Mutations in a nanobody directed at a peptidylprolyl isomerase

The target is a peptidylprolyl isomerase from Actinopteri, or possibly one domain of it: MGDPDIPACSPLLYQLQLLDIREKPDPLDLLISDRIRIGNQKRERGNFFFQREEFVMAAQSYCMALHVLTTQTRAGESTRVAEHEEVQECRVKCLNNLAATQMKLEHVDEALLTCQDVLFLDPLNVKALFRKGKLLSDKGEYQEAMETLKKALRLEPSTKVGLRPTLFEYFKIHLCTLVQKSLKGYNGKECLILFNK

The starting nanobody, numbered sequentially along its chain: QVQLQESGGGLVQAGGSLRLSCAASGSILALYDVGWYRQAPGKQRELLASITIFGDTDYADSVKDRFTISRDNAKNTVYLQINSLKPEDTAVYYCNSRNPHSTRGALDYWGQGTQVTVSS

In silico complex, binder last:
């Protein structure tokens, strides 16, 4: 409905939101805490659109969140370590959701680039590794896909984020199929043993 | 795949106006920042105007009083209105779309360009 920074139930403000003529604050002028708050609000809006399968609006919302979270603050603002870590965590969440959205839109090259951005910020991100592996496989880059998926599977027991059990089992089966195609001679049981190590 | 196609160029008298269009297929321009550029023979490609996915616009000083960039997401098209044209505006005009959030490995897409020729 409206921008979360605007009081609800204001008839005049509601009309201005419908016309989209309100000026938004420059991210350079926002405090870190405000950027985190606004970034989370935009991410939650993206999640709302994603659940409704409105993937263009979801992607736009995640991009808005990333804009607020990635713009540098003006000189002189002190950033505590905890705030920096919180910004980076929010950025990773937005990028992961954007990659999933781009995959729904079949924007394969953009999704792959977005997964790489996640892995730059969080090199052990299991979700991004699985998505990257799937995207590489879809592009026919089977050797790189296999190495990427192997890394993801070895990290799975230690991740706090977790994948849905059905998605995780799907990728194990897909990876074993890929290994059988690429390396010849491996059977499905041998593939699963390799990835459970 | 993103494919951009410019249109709306042509021959026009000095003082005239044109509206250039950049239409996309295989992608959704609402998800990209878009820029308009021009290149005259023997010169470097010059950024004229840009519009972000948020609607923020920016213009080169040389054109800010005469050119207007706009976006119509329903038509998947970005426009450049070019007014008060001068012979020195003669160039091939290009649109470019750019990933709005990544600084590494960004994907740029370019159209093939449209010729604008301004006669005295």
């Amino acid at each position: 409905m409206g921008d979360p920074d605007i009081p609800a139930c204001s008839p005049l403000l509601y009309q201005l939101q419908l016309l989209d003529i309100r000026e938004k604050p420059d991210p350079l002028d926002l405090l870190i805490s405000d950027r985190i708050r606004i970034g989370n609000q935009k991410r939650e809006r993206g999640n709302f659109f994603f659940q409704r399968e409105e993937f263009v609006m979801a992607a736009q919302s995640y991009c808005m969140a990333l804009h607020v979270l990635t713009t540098q603050t003006r000189a002189g603002e002190s950033t505590r370590v905890a705030e920096h870590e919180e910004v980076q965590e929010c950025r990773v969440k937005c990028l992961n959701n954007l990659a999933a959205t781009q995959m729904k839109l079949e924007h394969v090259d953009e999704a792959l680039l977005t997964c790489q951005d996640v892995l730059f910020l969080d090199p052990l991100n299991v979700k991004a590794l699985f998505r990257k592996g799937k995207l590489l496989s879809d592009k026919g880059e089977y050797q790189e896909a296999m190495e990427t998926l192997k890394k993801a599977l070895r990290l799975e027991p230690s991740t706090k984020v977790g994948l849905r059990p059905t998605l995780f089992e799907y990728f194990k089966i897909h990876l074993c199929t890929l290994v059988q195609k690429s390396l010849k001679g491996y059977n499905g049981k041998e593939c699963l043993i390799l990835f459970n190590k | 795949q993103v494919q951009l196609q410019e249109s709306g160029g042509g021959l026009v008298q000095a003082g005239g106006s044109l509206r250039l269009s950049c239409a996309a297929s295989g992608s959704i321009l609402a998800l990209y920042d878009v820029g308009w550029y021009r290149q005259a023979p023997g010169k470097q490609r010059e950024l004229l105007a840009s519009i972000t996915i948020f609607g923020d616009t920016d213009y080169a000083d040389s054109v800010k009083d005469r050119f207007t960039i706009s976006r119509d997401n329903a038509k998947n098209t970005v426009y450049l209105q070019i007014n008060s044209l001068k012979p020195e505006d003669t160039a091939v005009y290009y649109c470019n779309s750019r990933n709005p959030h990544s600084t590494r490995g960004a994907l740029d897409y370019w159209g093939q360009g449209t010729q604008v020729t301004v006669s005295s």

All structures described here, and every gain, loss or lack of change in binding, are computed estimates rather than measurements.

1. The first trial makes the mutation L31I in the nanobody's CDR1, where leucine packs against A59 on a target helix. Predicted affinity falls sharply, and the starting design remains the baseline. The variant has no reliable binding pose. Since the two side chains are equally large and similarly hydrophobic, shape probably matters: isoleucine branches closer to the backbone.

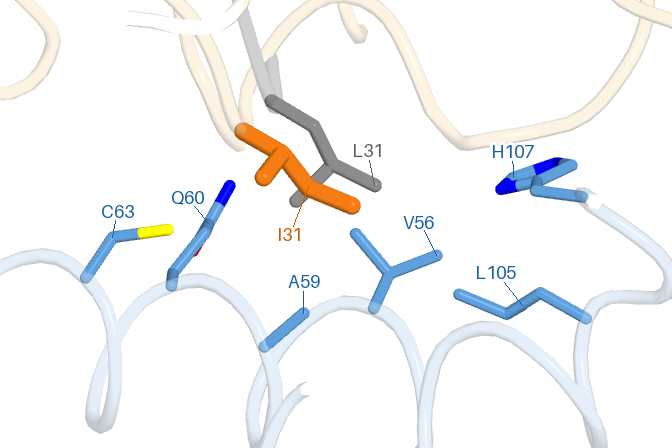
L31I near target V56, A59, Q60 and C63, with the old side chain gray, the new one orange and target residues blue. These views use one predicted model apiece and draw its polar contacts as dashes; the text follows the consensus of the predictions, so the two can differ.

2. L31R replaces the same leucine, on target A59, with a long, positively charged side chain. With this mutation, binding is expected to drop steeply, and the baseline is unchanged. No dependable complex emerges, plausibly because the methyl group of an alanine offers nothing to compensate a buried charge.

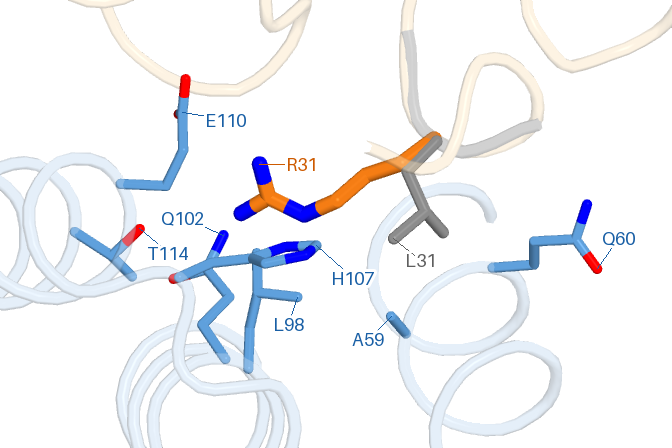
L31R laid onto the earlier design's pose, with target A59, Q60, Q102 and E110.

3. I53M/S102L alters CDR2, where I53 packs against target C63, and CDR3, where S102 forms a hydrogen bond with target D117. After both mutations, the nanobody is predicted to hold the target more tightly, and this variant becomes the baseline. M53 keeps C63 and reaches Q60 as well, while L102 gives up the hydrogen bond and only grazes D117. The flexible methionine may follow the helix surface better, but neither mutation can be credited alone.

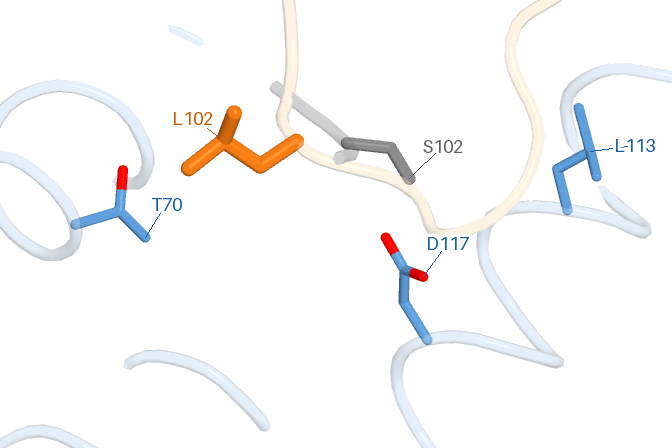
S102L with target T70, L113 and D117.

4. M53L/L102S replaces the methionine lying against target Q60 and C63 and the leucine that grazes D117. The pair greatly weakens predicted affinity and is not retained. The variant cannot be placed on the target with confidence. It differs from the starting design only in having leucine for isoleucine at 53, which suggests that leucine fits poorly there, although the return to serine may add to the loss.

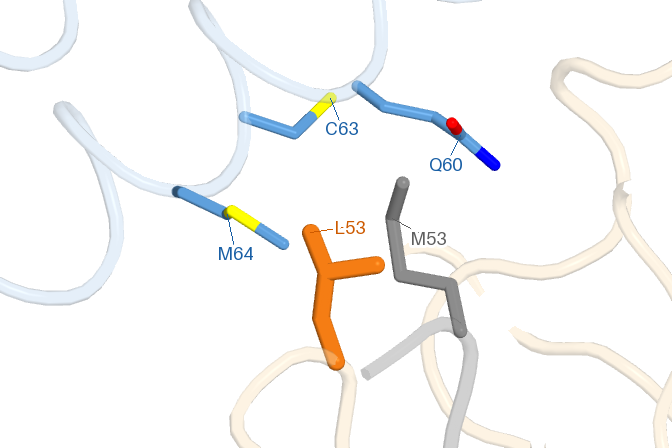
M53L with target Q60, C63 and M64.

5. I28W/F54L enlarges a CDR1 residue that touches target V56 and H107 and shrinks a CDR2 residue resting on C63, M64 and H67. Predicted affinity stays about the same, so the baseline stands. W28 keeps only V56, and L54 keeps M64 and H67. Elsewhere, the nanobody's S27 and Y109 gain hydrogen bonds to target H107 and E110 respectively, and contact with target Q60 passes from M53 to L31. Both positions seem to accept another hydrophobic residue, though opposing effects could be cancelling.

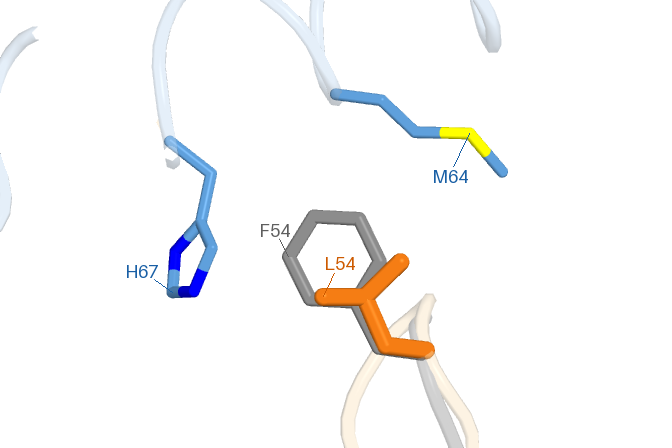
F54L with target M64 and H67, the old binder laid onto the new pose.

6. L31H puts an imidazole ring in place of the leucine that meets target A59. If it is applied, modelled binding declines severely, and the baseline is kept. The variant finds no convincing pose. A flat, polar ring is presumably a poor substitute for an aliphatic side chain on this small nonpolar patch.

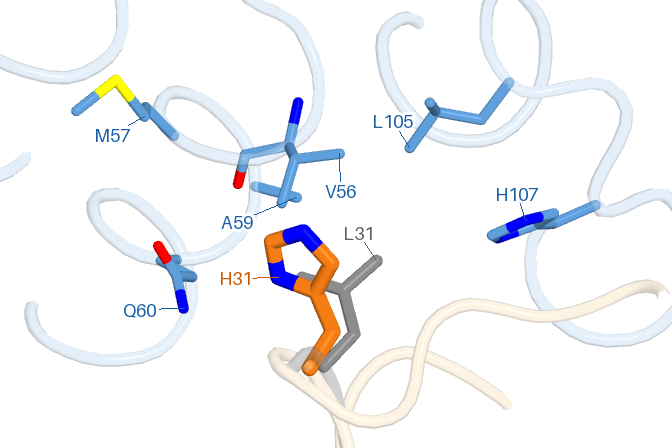
L31H laid onto the earlier design's pose, with target V56, A59, Q60 and H107.

7. Y109N changes a CDR3 tyrosine that makes only slight contact with target E110. The variant is predicted to hold the target more loosely than the baseline does and is set aside. N109 has no stable partner. The nanobody's L31 and L102 gain packing on target Q60 and D117 respectively, but A30 and M53 lose Q60 and F54 loses C63. Asparagine may be too short to reach E110, although so light an original contact hardly explains the loss.

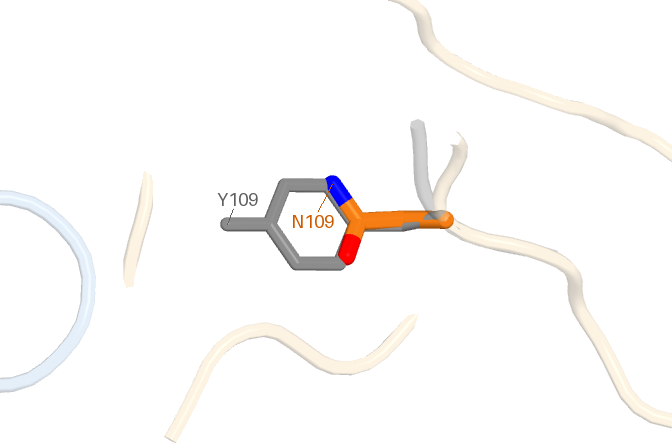
Y109N, with the old binder laid onto the new pose and no target residue close enough to be drawn.

8. Y32K/L107M replaces a CDR1 tyrosine that packs on and hydrogen-bonds to target E110, together with a CDR3 leucine lying against D109, E110 and L113. The combination weakens predicted affinity and is not carried forward. K32 forms a salt bridge with E110, while M107 retains only L113. An exposed ion pair often gains little over hydration of the separate charges, but the trial cannot show which mutation is responsible.

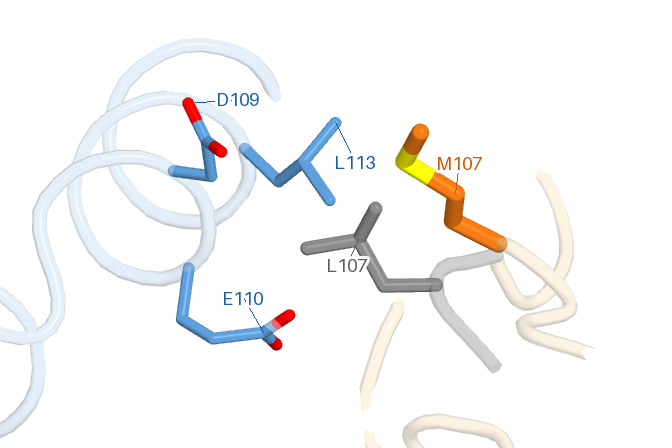
L107M with target D109, E110 and L113.

9. L31V shortens the side chain on target A59 while keeping it hydrophobic. Predicted affinity is far lower, which leaves the baseline in place. The model settles on no clear binding mode. Valine shares isoleucine's branching next to the backbone and has less reach than leucine, so it probably cannot fill the same space.

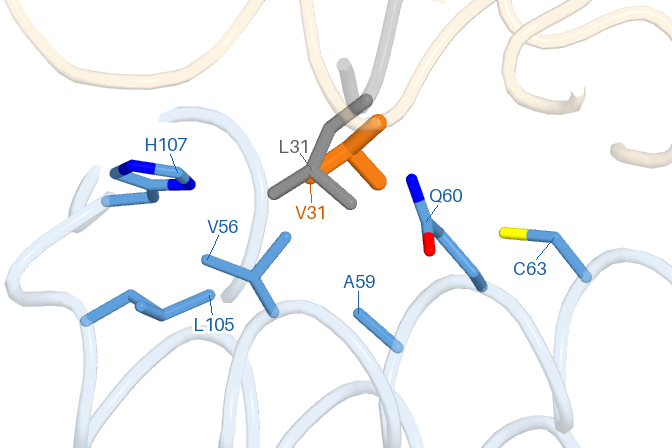
L31V with target V56, A59, Q60 and C63.

10. D56R reverses the charge of a nanobody CDR2 residue that has no consistent contact with the target. With this mutation, binding is expected to go down, and the baseline is retained. R56 forms a salt bridge with target D26, but the pose shifts, taking I28 off target V56 and F54 off C63. The peripheral ion pair may come at the expense of the fit along the helix.

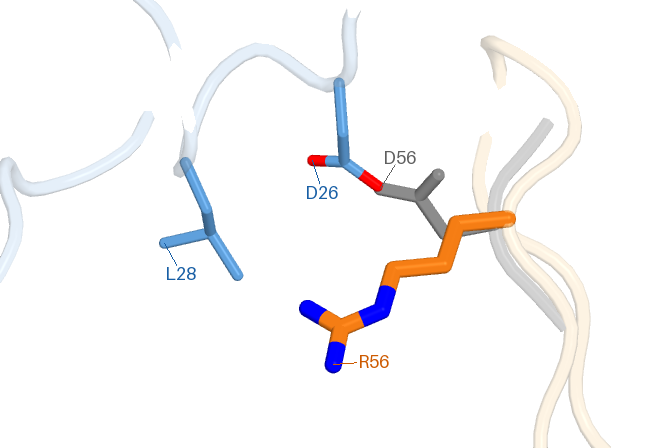
D56R with target D26 and L28, the old binder laid onto the new pose.

11. M53F introduces an aromatic ring where methionine packs against target Q60 and C63. The nanobody is then predicted to hold the target far more loosely, so M53 stays. No trustworthy pose is obtained. Taken with the leucine variant, this suggests a site that accommodates methionine or isoleucine but not a side chain that forks at its second carbon.

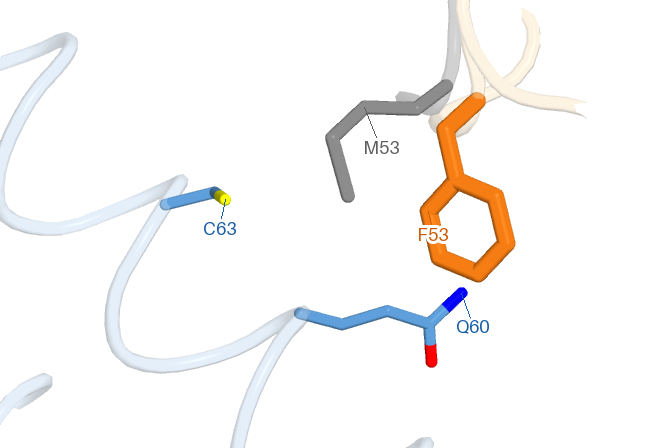
M53F laid onto the earlier design's pose, with target Q60 and C63.

12. Y32F removes the hydroxyl from the tyrosine that packs on and hydrogen-bonds to target E110. This leaves predicted affinity essentially as it is, and the baseline keeps its tyrosine. F32 still packs on E110 without the hydrogen bond, and the nanobody's L31 gains contact with target Q60. The bond therefore appears to contribute little, perhaps because water serves the glutamate equally well.

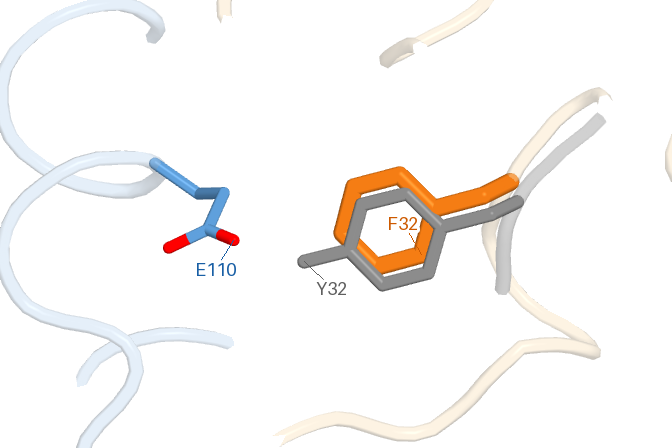
Y32F with target E110.

13. L31P places proline at the CDR1 position that contacts target A59. Predicted affinity goes down by a wide margin, and the mutation is discarded. The complex has no well-defined arrangement. Proline lacks leucine's reach and restricts the backbone, either of which could disturb the way this loop meets the helix.

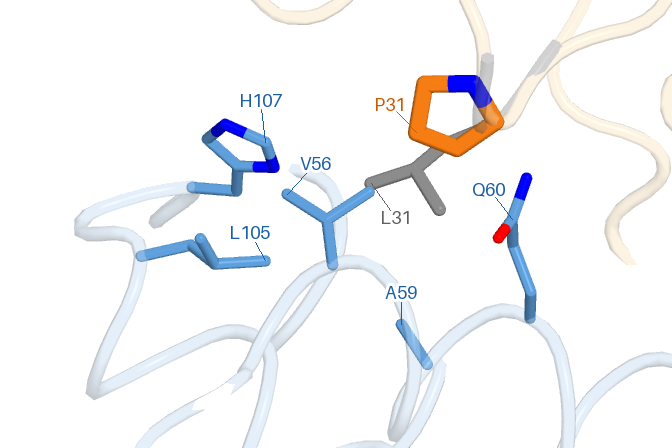
L31P laid onto the earlier design's pose, with target V56, A59, Q60 and L105.

14. L107G removes the CDR3 side chain that packs against target D109, E110 and L113. With glycine here, binding is expected to go up, and the variant becomes the baseline. G107 only brushes L113, and the pose shifts. The nanobody's V2 and S27 now pack on target E110 and L31 on Q60, while A30 and M53 lose Q60 and F54 loses C63. Removing a bulky hydrophobic group from beside two acidic residues, or making the loop more flexible, may let the nanobody settle more favorably.

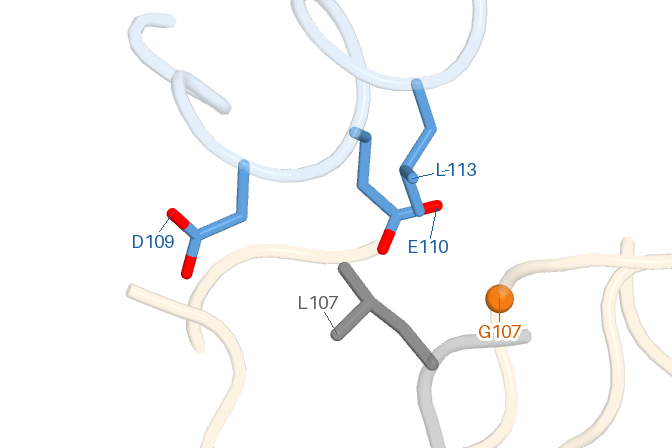
L107G with target D109, E110 and L113.

15. S27N/L31S changes two CDR1 residues, the serine now touching target E110 and the leucine now packed against A59, Q60 and C63. After these mutations, the predicted hold on the target is much looser than that of the baseline, which is kept. No credible pose remains. The other substitutions at 31 make loss of the leucine the likelier cause, but S27N is not tested alone.

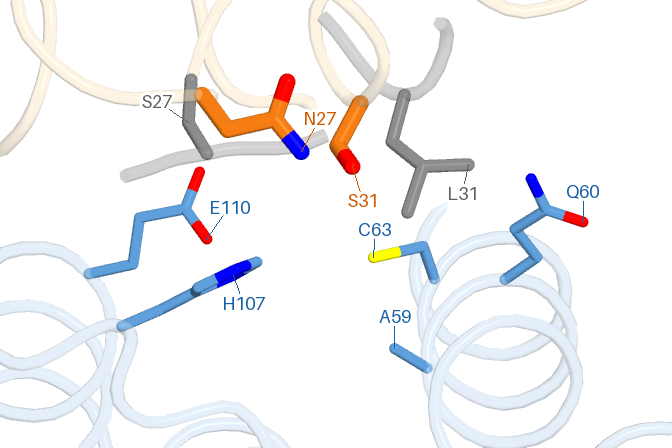
S27N/L31S with target A59, Q60, C63, H107 and E110.

16. Y32M exchanges the tyrosine, still packed on and hydrogen-bonded to target E110, for a slender, uncharged side chain. The mutation improves predicted affinity and enters the baseline. M32 makes only marginal contact with E110 and the nanobody's S27 leaves it, but N99 in CDR3 gains a hydrogen bond to this glutamate. Since removing the hydroxyl alone was neutral in an earlier baseline, the benefit may come from removing the ring and making room for N99.

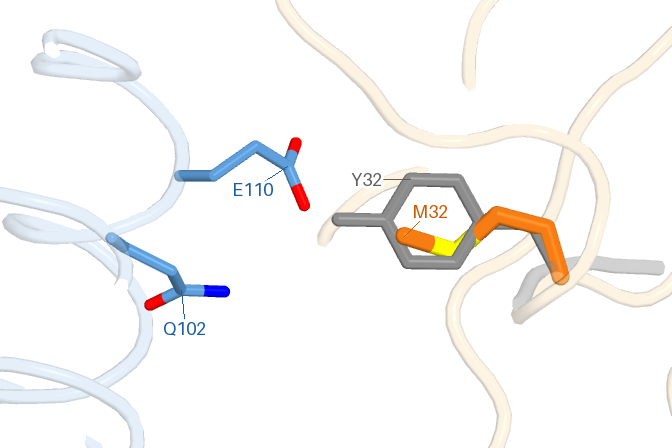
Y32M with target Q102 and E110.

17. L102Y introduces a larger, hydrogen-bonding side chain where the CDR3 leucine now packs against target L113 and D117. Predicted affinity goes down, so L102 is retained. Y102 keeps both contacts, packs on T114, and forms hydrogen bonds to T114 and the backbone of E110. The nanobody's S27 also gains a hydrogen bond to E110, but N99 and Y109 lose theirs. The tyrosine's added contacts seem not to repay the disruption around the glutamate.

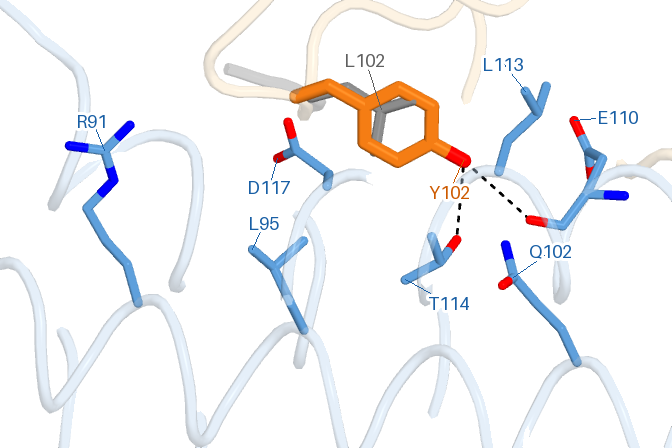
L102Y with target E110, L113, T114 and D117.

The best design overall is that of trial 16, Y32M/I53M/S102L/L107G, which has a confidently modelled interface and is predicted to bind far better than the starting nanobody. Its sequence is: QVQLQESGGGLVQAGGSLRLSCAASGSILALMDVGWYRQAPGKQRELLASITMFGDTDYADSVKDRFTISRDNAKNTVYLQINSLKPEDTAVYYCNSRNPHLTRGAGDYWGQGTQVTVSS

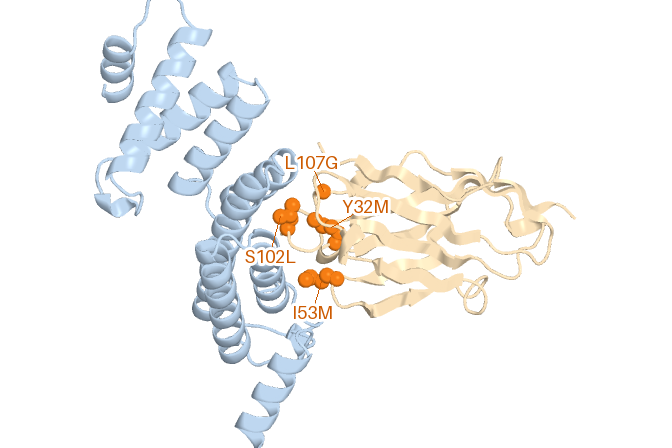
The whole final complex, with the target pale blue, the binder pale orange and the side chains that differ from the start as orange spheres.

On this largely helical target, the predictions favor closely fitted hydrophobic side chains along the stretch from V56 to H67. The nanobody's L31, against target A59, Q60 and C63, appears the most demanding, since every replacement tried loses a reliable pose. Methionine is favored at 53, on target C63, whereas leucine and phenylalanine there accompany large predicted losses. The flanking I28, on target V56 and H107, and F54, on K24 and H67, seem more tolerant.

CDR3 carries much of the remaining interface, where the predictions favor leucine over tyrosine at 102, against target L113 and D117. Its neighbors are not varied: H101 packs on target C63 and L66, T103 hydrogen-bonds to R91 and D117 and packs on F120 and L121, and R104 rests on F120. Around target E110, the favored arrangement has the neutral hydrogen-bond donors N99 and Y109, with methionine at 32 and glycine at 107 apparently leaving them room. The predictions argue against shortening Y109 to asparagine, and against adding bulk or charge merely to gain contacts, as neither variant with a new salt bridge improves modelled binding.